Engineer: The target is a DUF5615 domain-containing protein from Methanobrevibacter.

Target sequence: MVVFNMEFICPVLGEGDERDFIAIGHAENFKIAVFTDLDMYHEGCKYLGVSGYEPIKVSDKLFKDLAKKDDEFTGIIVNIHNEKKIINKEELERL

Starting antibody Fv: VH: EVQLLESGGGVVQPGGSLRLSCAASGFTLSDSSMNWVRQAPGRGLEWVSAISRKRGKTYYADSVKGRFTISRDNSKNTLYLQMNSLRAEDTAVYYCAKFTLIDDDGNTLEYDDYWGQGTLVTVSS VL: DIVMTQSPLSLPVTPGEPASISCRSSQSSVGGYYFIDPDWYLQKPGQSPQLLIYLISNRYSGVPDRFSGSGSGTDFTLKISRVEAEDVGVYYCMQNAKYPYTFGQGTRLEIK

Modelled complex:
Amino acid sequence: MVVFNMEFICPVLGEGDERDFIAIGHAENFKIAVFTDLDMYHEGCKYLGVSGYEPIKVSDKLFKDLAKKDDEFTGIIVNIHNEKKIINKEELERL
Amino acid sequence: EVQLLESGGGVVQPGGSLRLSCAASGFTLSDSSMNWVRQAPGRGLEWVSAISRKRGKTYYADSVKGRFTISRDNSKNTLYLQMNSLRAEDTAVYYCAKFTLIDDDGNTLEYDDYWGQGTLVTVSS
Amino acid sequence: DIVMTQSPLSLPVTPGEPASISCRSSQSSVGGYYFIDPDWYLQKPGQSPQLLIYLISNRYSGVPDRFSGSGSGTDFTLKISRVEAEDVGVYYCMQNAKYPYTFGQGTRLEIK
């Protein structure tokens, strides 16, 4: 069965094309914070207590590629302020 | 219930050696990153060493690198710190600590923070 | 190494009044990621450190709601809205995004 590409809203900090994602966790085990839409993004950033970030739409392909390259990256957290859905490396590969 | 109990502290001369133990209960030690943190009398907290949960990779503060060795024995659920070539500046209370983020089966973000009561190491002539 | 710098280092407070502790990190990005830290710890006299705040602003289980954390980039703040006698001790911020993990110098909170 072909799985459709998923898109997420990701908070980023920085300038231009070299913006950094928000990581949750520690040096050897971290996940990237993502949101399902702009409302969740705004509520999520408020929950995290952060400001000055920009919402960037990204596809699940980015995270699939990162999971292959980075052993310390262990998945994404969707809507950390309420649902807190974790999609780990194995689940990312099946998307 | 999670508990961490340090032992093996004592008085030792400069240049001497000592091995600290941290007995863990209520969780499997190898499932978590584990840390040693020390506190010299009247001073602040200083991270000393960590051992990772996966491959048991080890990390050290520059002040102890080459002299201290962190290890674990999974059959005893016990963390160790072997301290060699001890110096006066190593005098401190040594804590073992679990202060890592964990996900509960992959669906829940949860913080898990536990510290032992500490064991005193005194290095004096 | 990431340096965590706390201010003030000594904080005498009248009971019932607010308190504020700042923590500044020497860098905001690690390996192309912006980690949500620091964590905040309290060490009460004669006790092991205990976690108060994780991920900048989240209270650990059992921590009263008079404690709050905020900040972004390299500048972070712990606030106590109304200091109580049980709040005395030394407060530390800690980063655990990059080895070696590092603590701030500590802020000693005392009742004056």

Analyst: All structures and binding effects here are a model's predictions, with no experiment behind them.

Engineer: Numbering each chain sequentially, what do light Y34L and F35L do in CDR-L1?

Analyst: Predicted binding is reduced. Light Tyr34 pairs its backbone with target strand residues Phe21 and Ala23 and leans against Tyr53, while light Phe35 covers target Ala23, Gly25, His26 and Phe30. Leucines may fill these surfaces less well than rings, but the variant cannot be placed reliably. The starting design remains the template, our best so far.

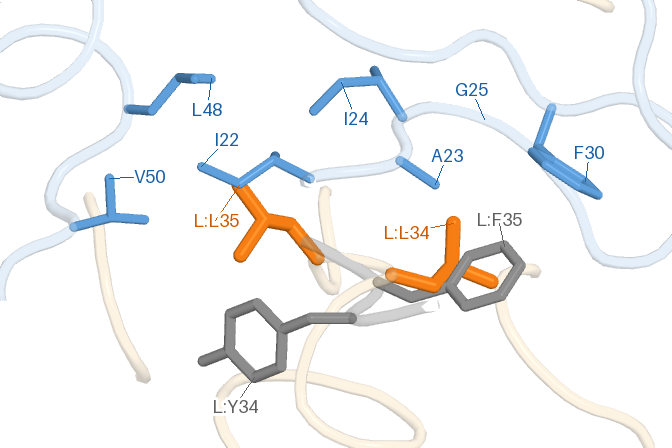
Light Y34L and F35L, old side chains gray and new ones orange, with target residues including Ala23, Gly25 and Phe30 in blue. Each close-up shows one of several predicted models, with close polar atoms joined by dashes; the text follows the consensus of the predictions, so the two can differ.

Engineer: And light F35L with L55Y, in CDR-L2?

Analyst: The modelled interface deteriorates sharply. The swaps remove the ring at light 35 and enlarge light Leu55, which rests against target Ile24. Either could spoil the fit, and the pose is too uncertain to say which. The template stays.

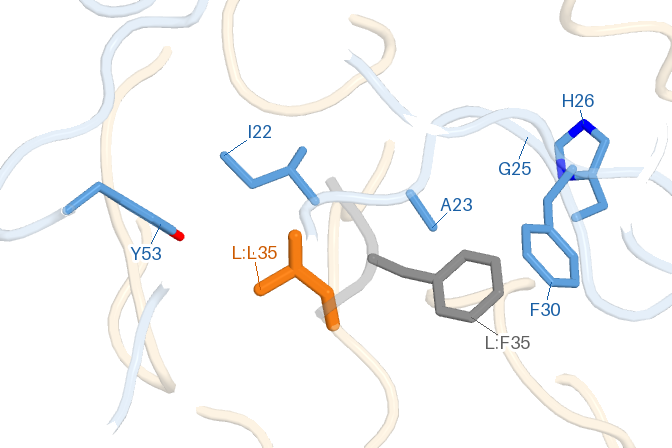
Light F35L, laid onto the earlier design's pose, near target Ala23, Gly25, His26 and Phe30.

Engineer: What about light Y34W with F35D?

Analyst: Predicted binding is greatly reduced, so neither is kept. No dependable pose emerges. Aspartate would put a charge where light Phe35 covers a largely nonpolar patch, a plausible cost, though the bulkier tryptophan may contribute.

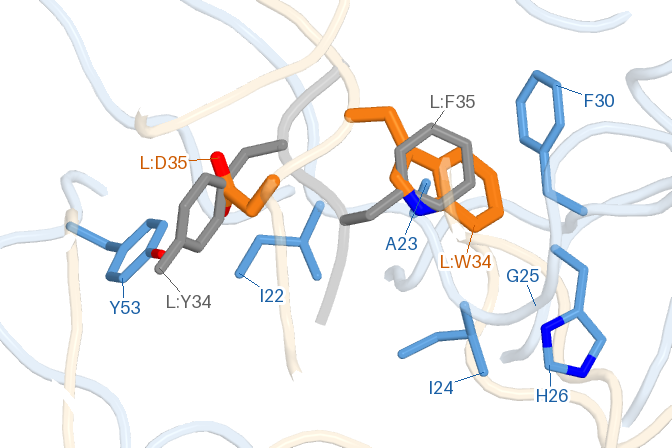
Light Y34W and F35D, laid onto the earlier design's pose, near target Ala23, Phe30 and Tyr53.

Engineer: Suppose we pair light Y34P with N96S, in CDR-L3.

Analyst: The modelled interface deteriorates, and the template holds. Proline lacks the backbone NH that light Tyr34 can offer the target strand. Serine is shorter than light Asn96, which hydrogen-bonds to target His26 and meets Ala27 backbone to backbone. Both explanations are tentative because the binder's placement is unresolved.

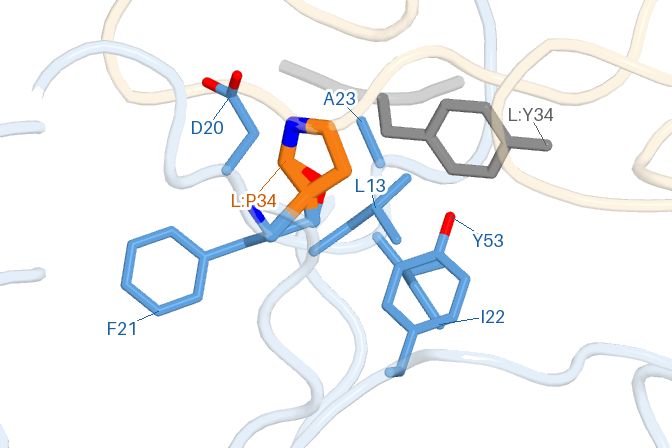
Light Y34P beside target Phe21, Ala23 and Tyr53.

Engineer: How does heavy S33P fare, in CDR-H1?

Analyst: Predicted binding is essentially unchanged. Heavy Ser33 hydrogen-bonds to Glu28 in a target loop, whereas proline makes no lasting contact. That bond appears dispensable, but with nothing gained the template keeps serine.

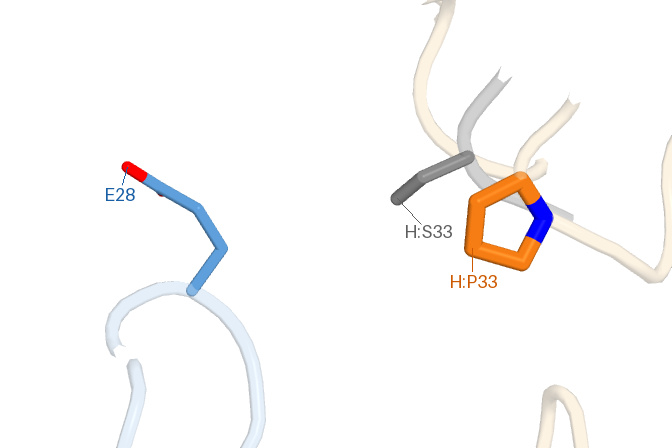
Heavy S33P near target Glu28.

Engineer: What happens with light Y34K and N96R?

Analyst: The modelled interface improves, making this the template. Light Lys34 preserves the backbone bonds to target Phe21 and Ala23 and the contact with Tyr53, so a ring is not essential there. Light Arg96 still lies against target His26 and bonds to the Ala27 backbone, though the hydrogen bond to His26 is lost. Added positive charge may suit this acidic target, but the contacts don't explain the gain or assign it to either swap.

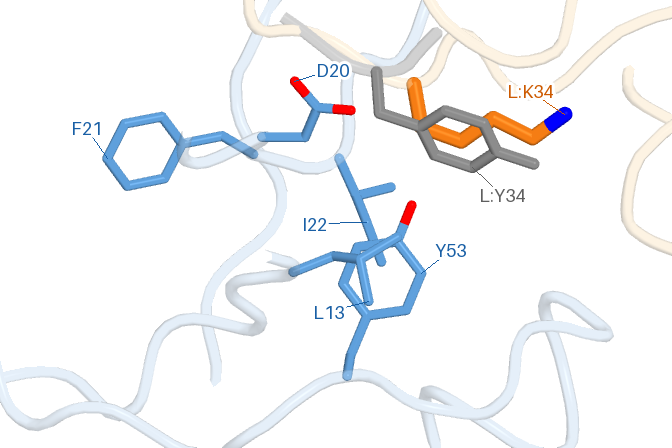
Light Y34K beside target Asp20, Phe21 and Tyr53.

Engineer: From there, what about heavy R55Y, in CDR-H2, with light K34R?

Analyst: Predicted binding is reduced. Heavy Arg55 forms a salt bridge with target Asp71, while the neutral tyrosine finds no stable partner. Light Arg34 keeps the backbone pairing but trades target Tyr53 for Leu13. Either loss could matter, and both swaps are dropped.

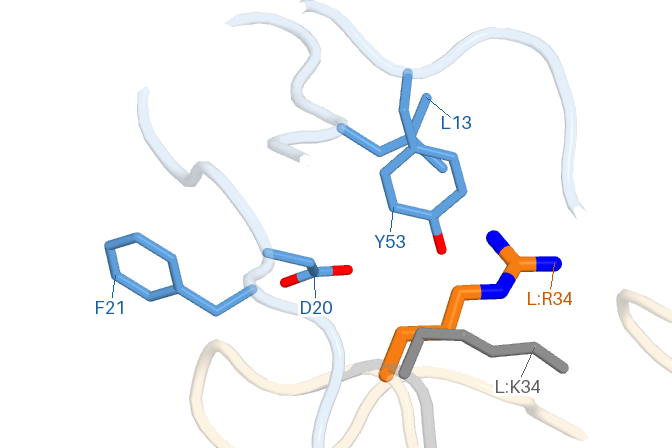
Light K34R among target Leu13, Asp20, Phe21 and Tyr53.

Engineer: And light Y99F alone, in CDR-L3?

Analyst: Predicted binding is improved, and the swap joins the template. Light Tyr99 rests against target Ala27, and phenylalanine lies against both Ala27 and Glu28. Shedding the hydroxyl may let the ring settle closer to this loop. In CDR-H3, heavy Leu101 gains contact with target His26 and heavy Leu109 with Ile80, although heavy Asp103 loses its salt bridge to target Lys31.

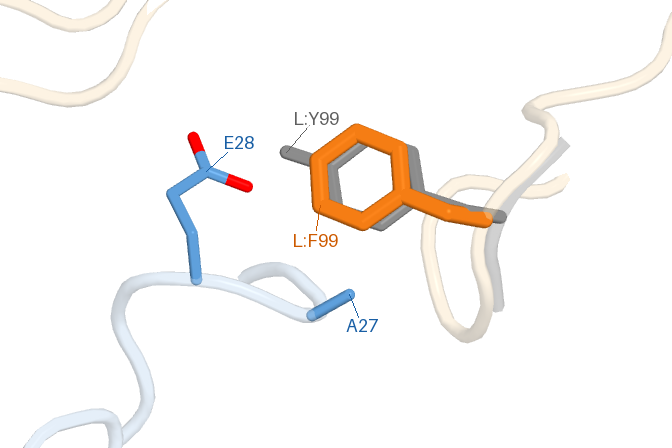
Light Y99F beside target Ala27 and Glu28.

Engineer: What do light V30I, in CDR-L1, and Y101F, in CDR-L3, give?

Analyst: The modelled interface deteriorates, so we keep the template. Light Val30 has no consistent contact, and isoleucine only grazes target Ala27. Light Tyr101 skims target His26, Ala27 and Glu28, while phenylalanine settles against His26 alone. Target Glu28 trades its bond with heavy Ser33 for heavy Lys57 and Tyr59, and the newly gained heavy leucine contacts vanish. That rearrangement may cost more than it returns.

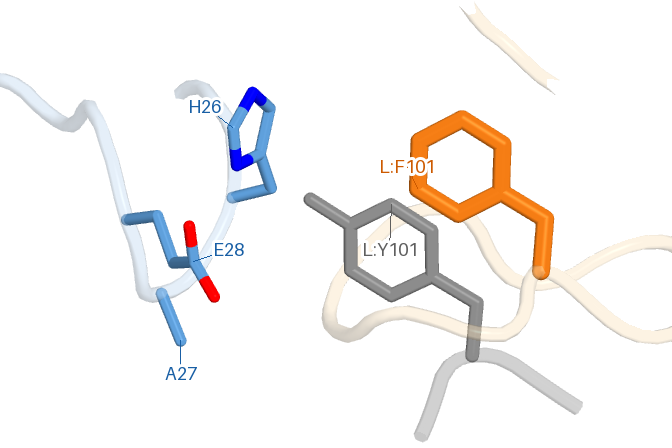
Light Y101F near target His26, Ala27 and Glu28.

Engineer: How about heavy S33E with light Y33F?

Analyst: Predicted binding is reduced, and neither carries forward. In CDR-L1, light Phe33 keeps the tyrosine's nonpolar contacts with target Phe21, Ala23, Phe30 and Ile32. Heavy Glu33 replaces a hydrogen bond to target Glu28 with a nearby like charge. Since proline is tolerated there, repulsion is a likelier cause than the lost bond, though the missing tyrosine hydroxyl could also count.

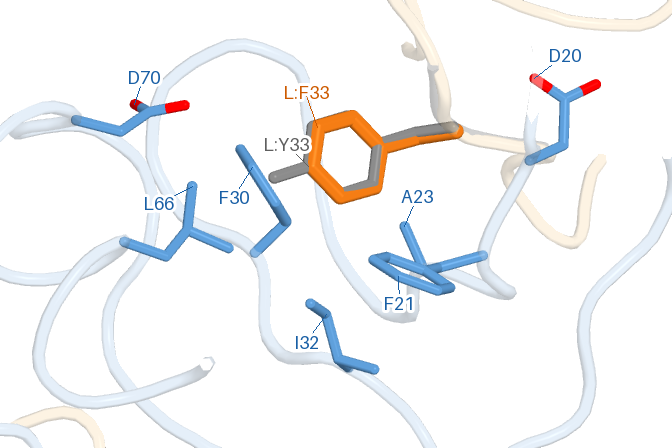
Light Y33F among target Phe21, Ala23, Phe30 and Ile32.

Engineer: What follows from heavy L109V and light F35W?

Analyst: A large deterioration in the modelled interface. Heavy Leu109 reaches target Ile77, Ile80 and Lys84, whereas the shorter valine meets Ile77 and Ile86. Light Trp35 retains the phenylalanine's contacts and adds target Ala27. Heavy Tyr111 gains a bond to target His26, but heavy Leu101 loses Gly25 and His26. The larger ring may crowd that loop, or the valine may shift CDR-H3. The template stands.

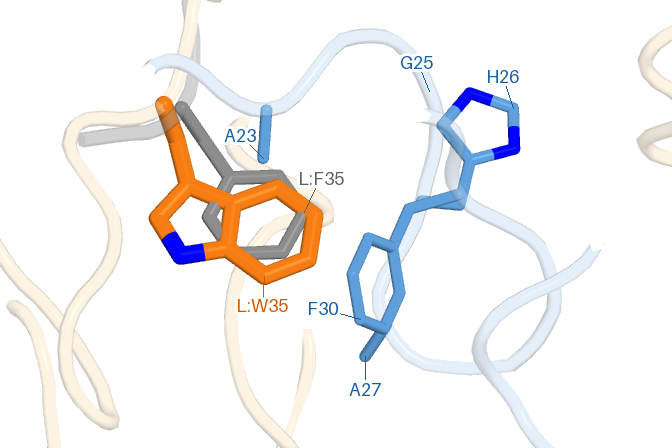
Light F35W against target Ala23, Gly25, His26, Ala27 and Phe30.

Engineer: What does light L55Y do by itself?

Analyst: It reduces predicted binding and is set aside. Leucine fits against target Ile24, while tyrosine only brushes Ile24 and Gly25. Light Asn58 also loses its hydrogen bond to Tyr47 on a target helix, and heavy Leu101 loses target His26. The rigid ring seems to fit poorly enough to disturb its surroundings.

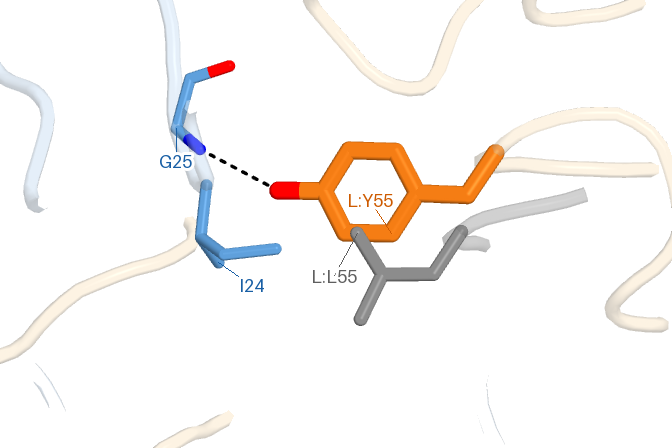
Light L55Y near target Ile24 and Gly25.

Engineer: And light K34Y, restoring the tyrosine, with I56V in CDR-L2?

Analyst: The modelled interface improves, and both enter the template. Light Tyr34 keeps the backbone pairing and spans target Val50 as well as Tyr53. Light Val56 gives up isoleucine's faint contact with target Leu48. Heavy Tyr59 gains a hydrogen bond to target Glu72, while heavy Leu101 leaves His26. The ring's broader coverage could explain the gain, but the swaps are not separated.

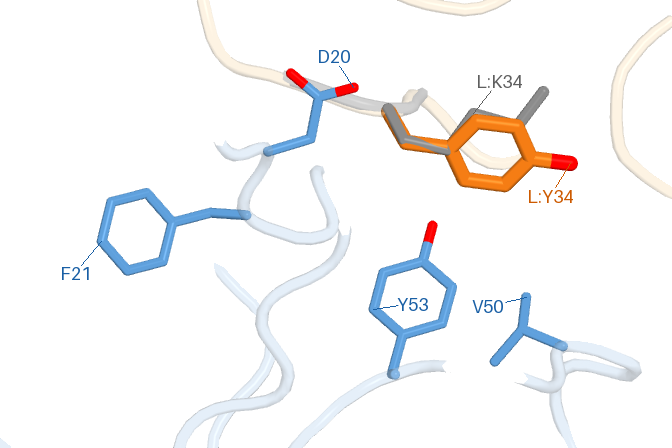
Light K34Y beside target Phe21, Val50 and Tyr53.

Engineer: What about light S57P, in CDR-L2, with A97V, in CDR-L3?

Analyst: Predicted binding is heavily reduced, leaving the template as it is. Light Ser57 has no regular partner, and proline just reaches target Tyr47. Light Val97, like alanine, only skims target Ala27. However, light Phe35 loses its contact with Ala27, and heavy Tyr59 its bond to target Glu72, suggesting a wider shift.

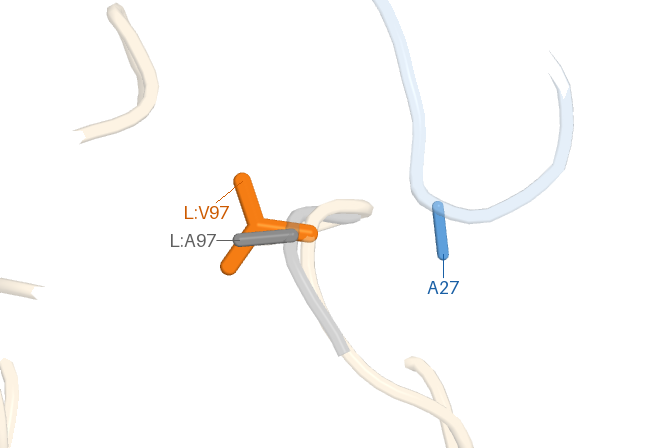
Light A97V near target Ala27.

Engineer: And light A97V without the proline?

Analyst: Again the modelled interface deteriorates sharply, so valine alone is enough, and alanine stays. Valine makes glancing contact with target Gly25 and Ala27, and light Phe35 again loses Ala27. A branched side chain may distort the fit around this loop, though the small contact changes hardly account for so large a drop.

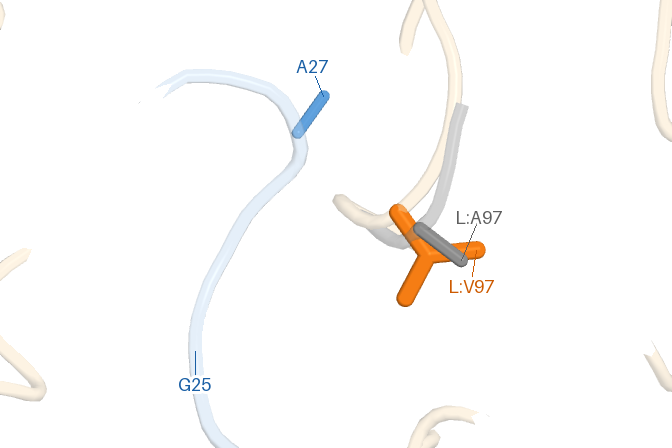
Light A97V near target Gly25 and Ala27.

Engineer: What if light A97V comes with Y101F?

Analyst: Predicted binding is still greatly reduced. Light Val97 now makes a backbone bond to target Ala27 while light Arg96 loses its own, and light Phe101 gives up the tyrosine's slight hold on that loop. Heavy Tyr59 switches from target Glu72 to Glu28, which loses its bond to heavy Ser33. This fits valine unsettling the loop contacts, and the template is retained.

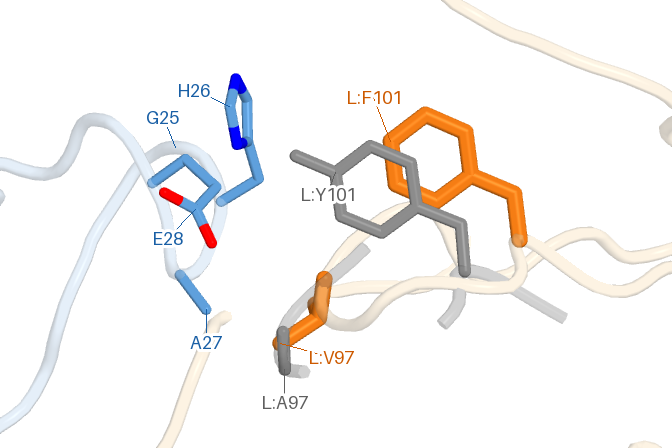
Light A97V and Y101F near target Gly25, His26, Ala27 and Glu28.

Engineer: How does the step with heavy D103Y and light F99Y turn out?

Analyst: The modelled interface deteriorates, and both are discarded. Heavy Asp103 only grazes target Lys31, while tyrosine lies against Lys31 and Ile86 but removes a complementary charge. Light Tyr99 keeps the contacts with target Ala27 and Glu28, and heavy Leu101 loses Gly25. The earlier preference for phenylalanine suggests the restored hydroxyl contributes, though its share is unknown.

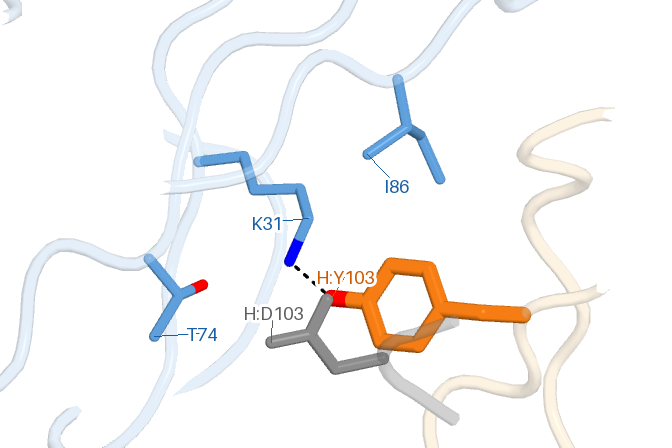
Heavy D103Y, with the old binder laid onto the new pose, near target Lys31, Thr74 and Ile86.

Engineer: Which design comes out best overall?

Analyst: The template carrying light I56V, N96R and Y99F, with light Tyr34 back as it began. Predicted binding is greatly improved over the start, and the modelled interface is a confident one.

Final design: VH: EVQLLESGGGVVQPGGSLRLSCAASGFTLSDSSMNWVRQAPGRGLEWVSAISRKRGKTYYADSVKGRFTISRDNSKNTLYLQMNSLRAEDTAVYYCAKFTLIDDDGNTLEYDDYWGQGTLVTVSS VL: DIVMTQSPLSLPVTPGEPASISCRSSQSSVGGYYFIDPDWYLQKPGQSPQLLIYLVSNRYSGVPDRFSGSGSGTDFTLKISRVEAEDVGVYYCMQRAKFPYTFGQGTRLEIK

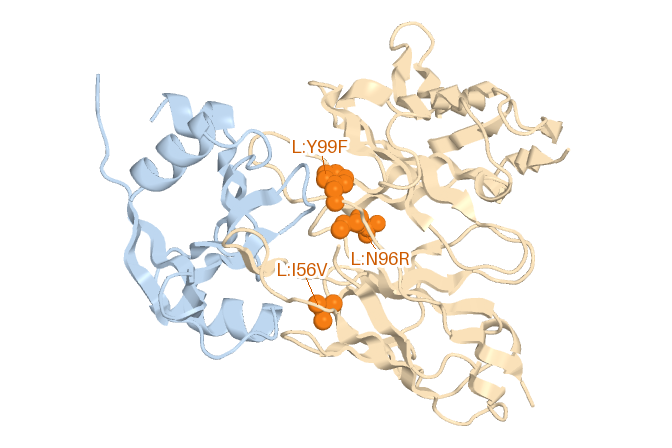
The final complex, target pale blue and binder pale orange, with side chains that differ from the start as orange spheres.

Engineer: What does this target want from a binder?

Analyst: The predictions favor a CDR-L1 that pairs with the target strand, through the backbones of light Gly32, Tyr34 and Ile36 against Phe21 and Ala23. Rings at light 33 and 35 cover the patch around target Phe30. Light 34 accepts lysine, but the best design has tyrosine across target Val50 and Tyr53. Aliphatic light Ile36 and Leu55 and heavy Leu101 suit target Ile24, and light Asn58 bonds to Tyr47.

At the target loop from Gly25 to Glu28, they favor phenylalanine at light 99, a small alanine at light 97 and, less certainly, arginine at light 96. Heavy Lys57 and Tyr59 supply charged and polar partners for target Glu72.

They argue most directly against valine at light 97 and tyrosine at light 55. Paired swaps also counsel against replacing light Phe35, putting proline at light 34, or placing an acidic side chain beside target Glu28.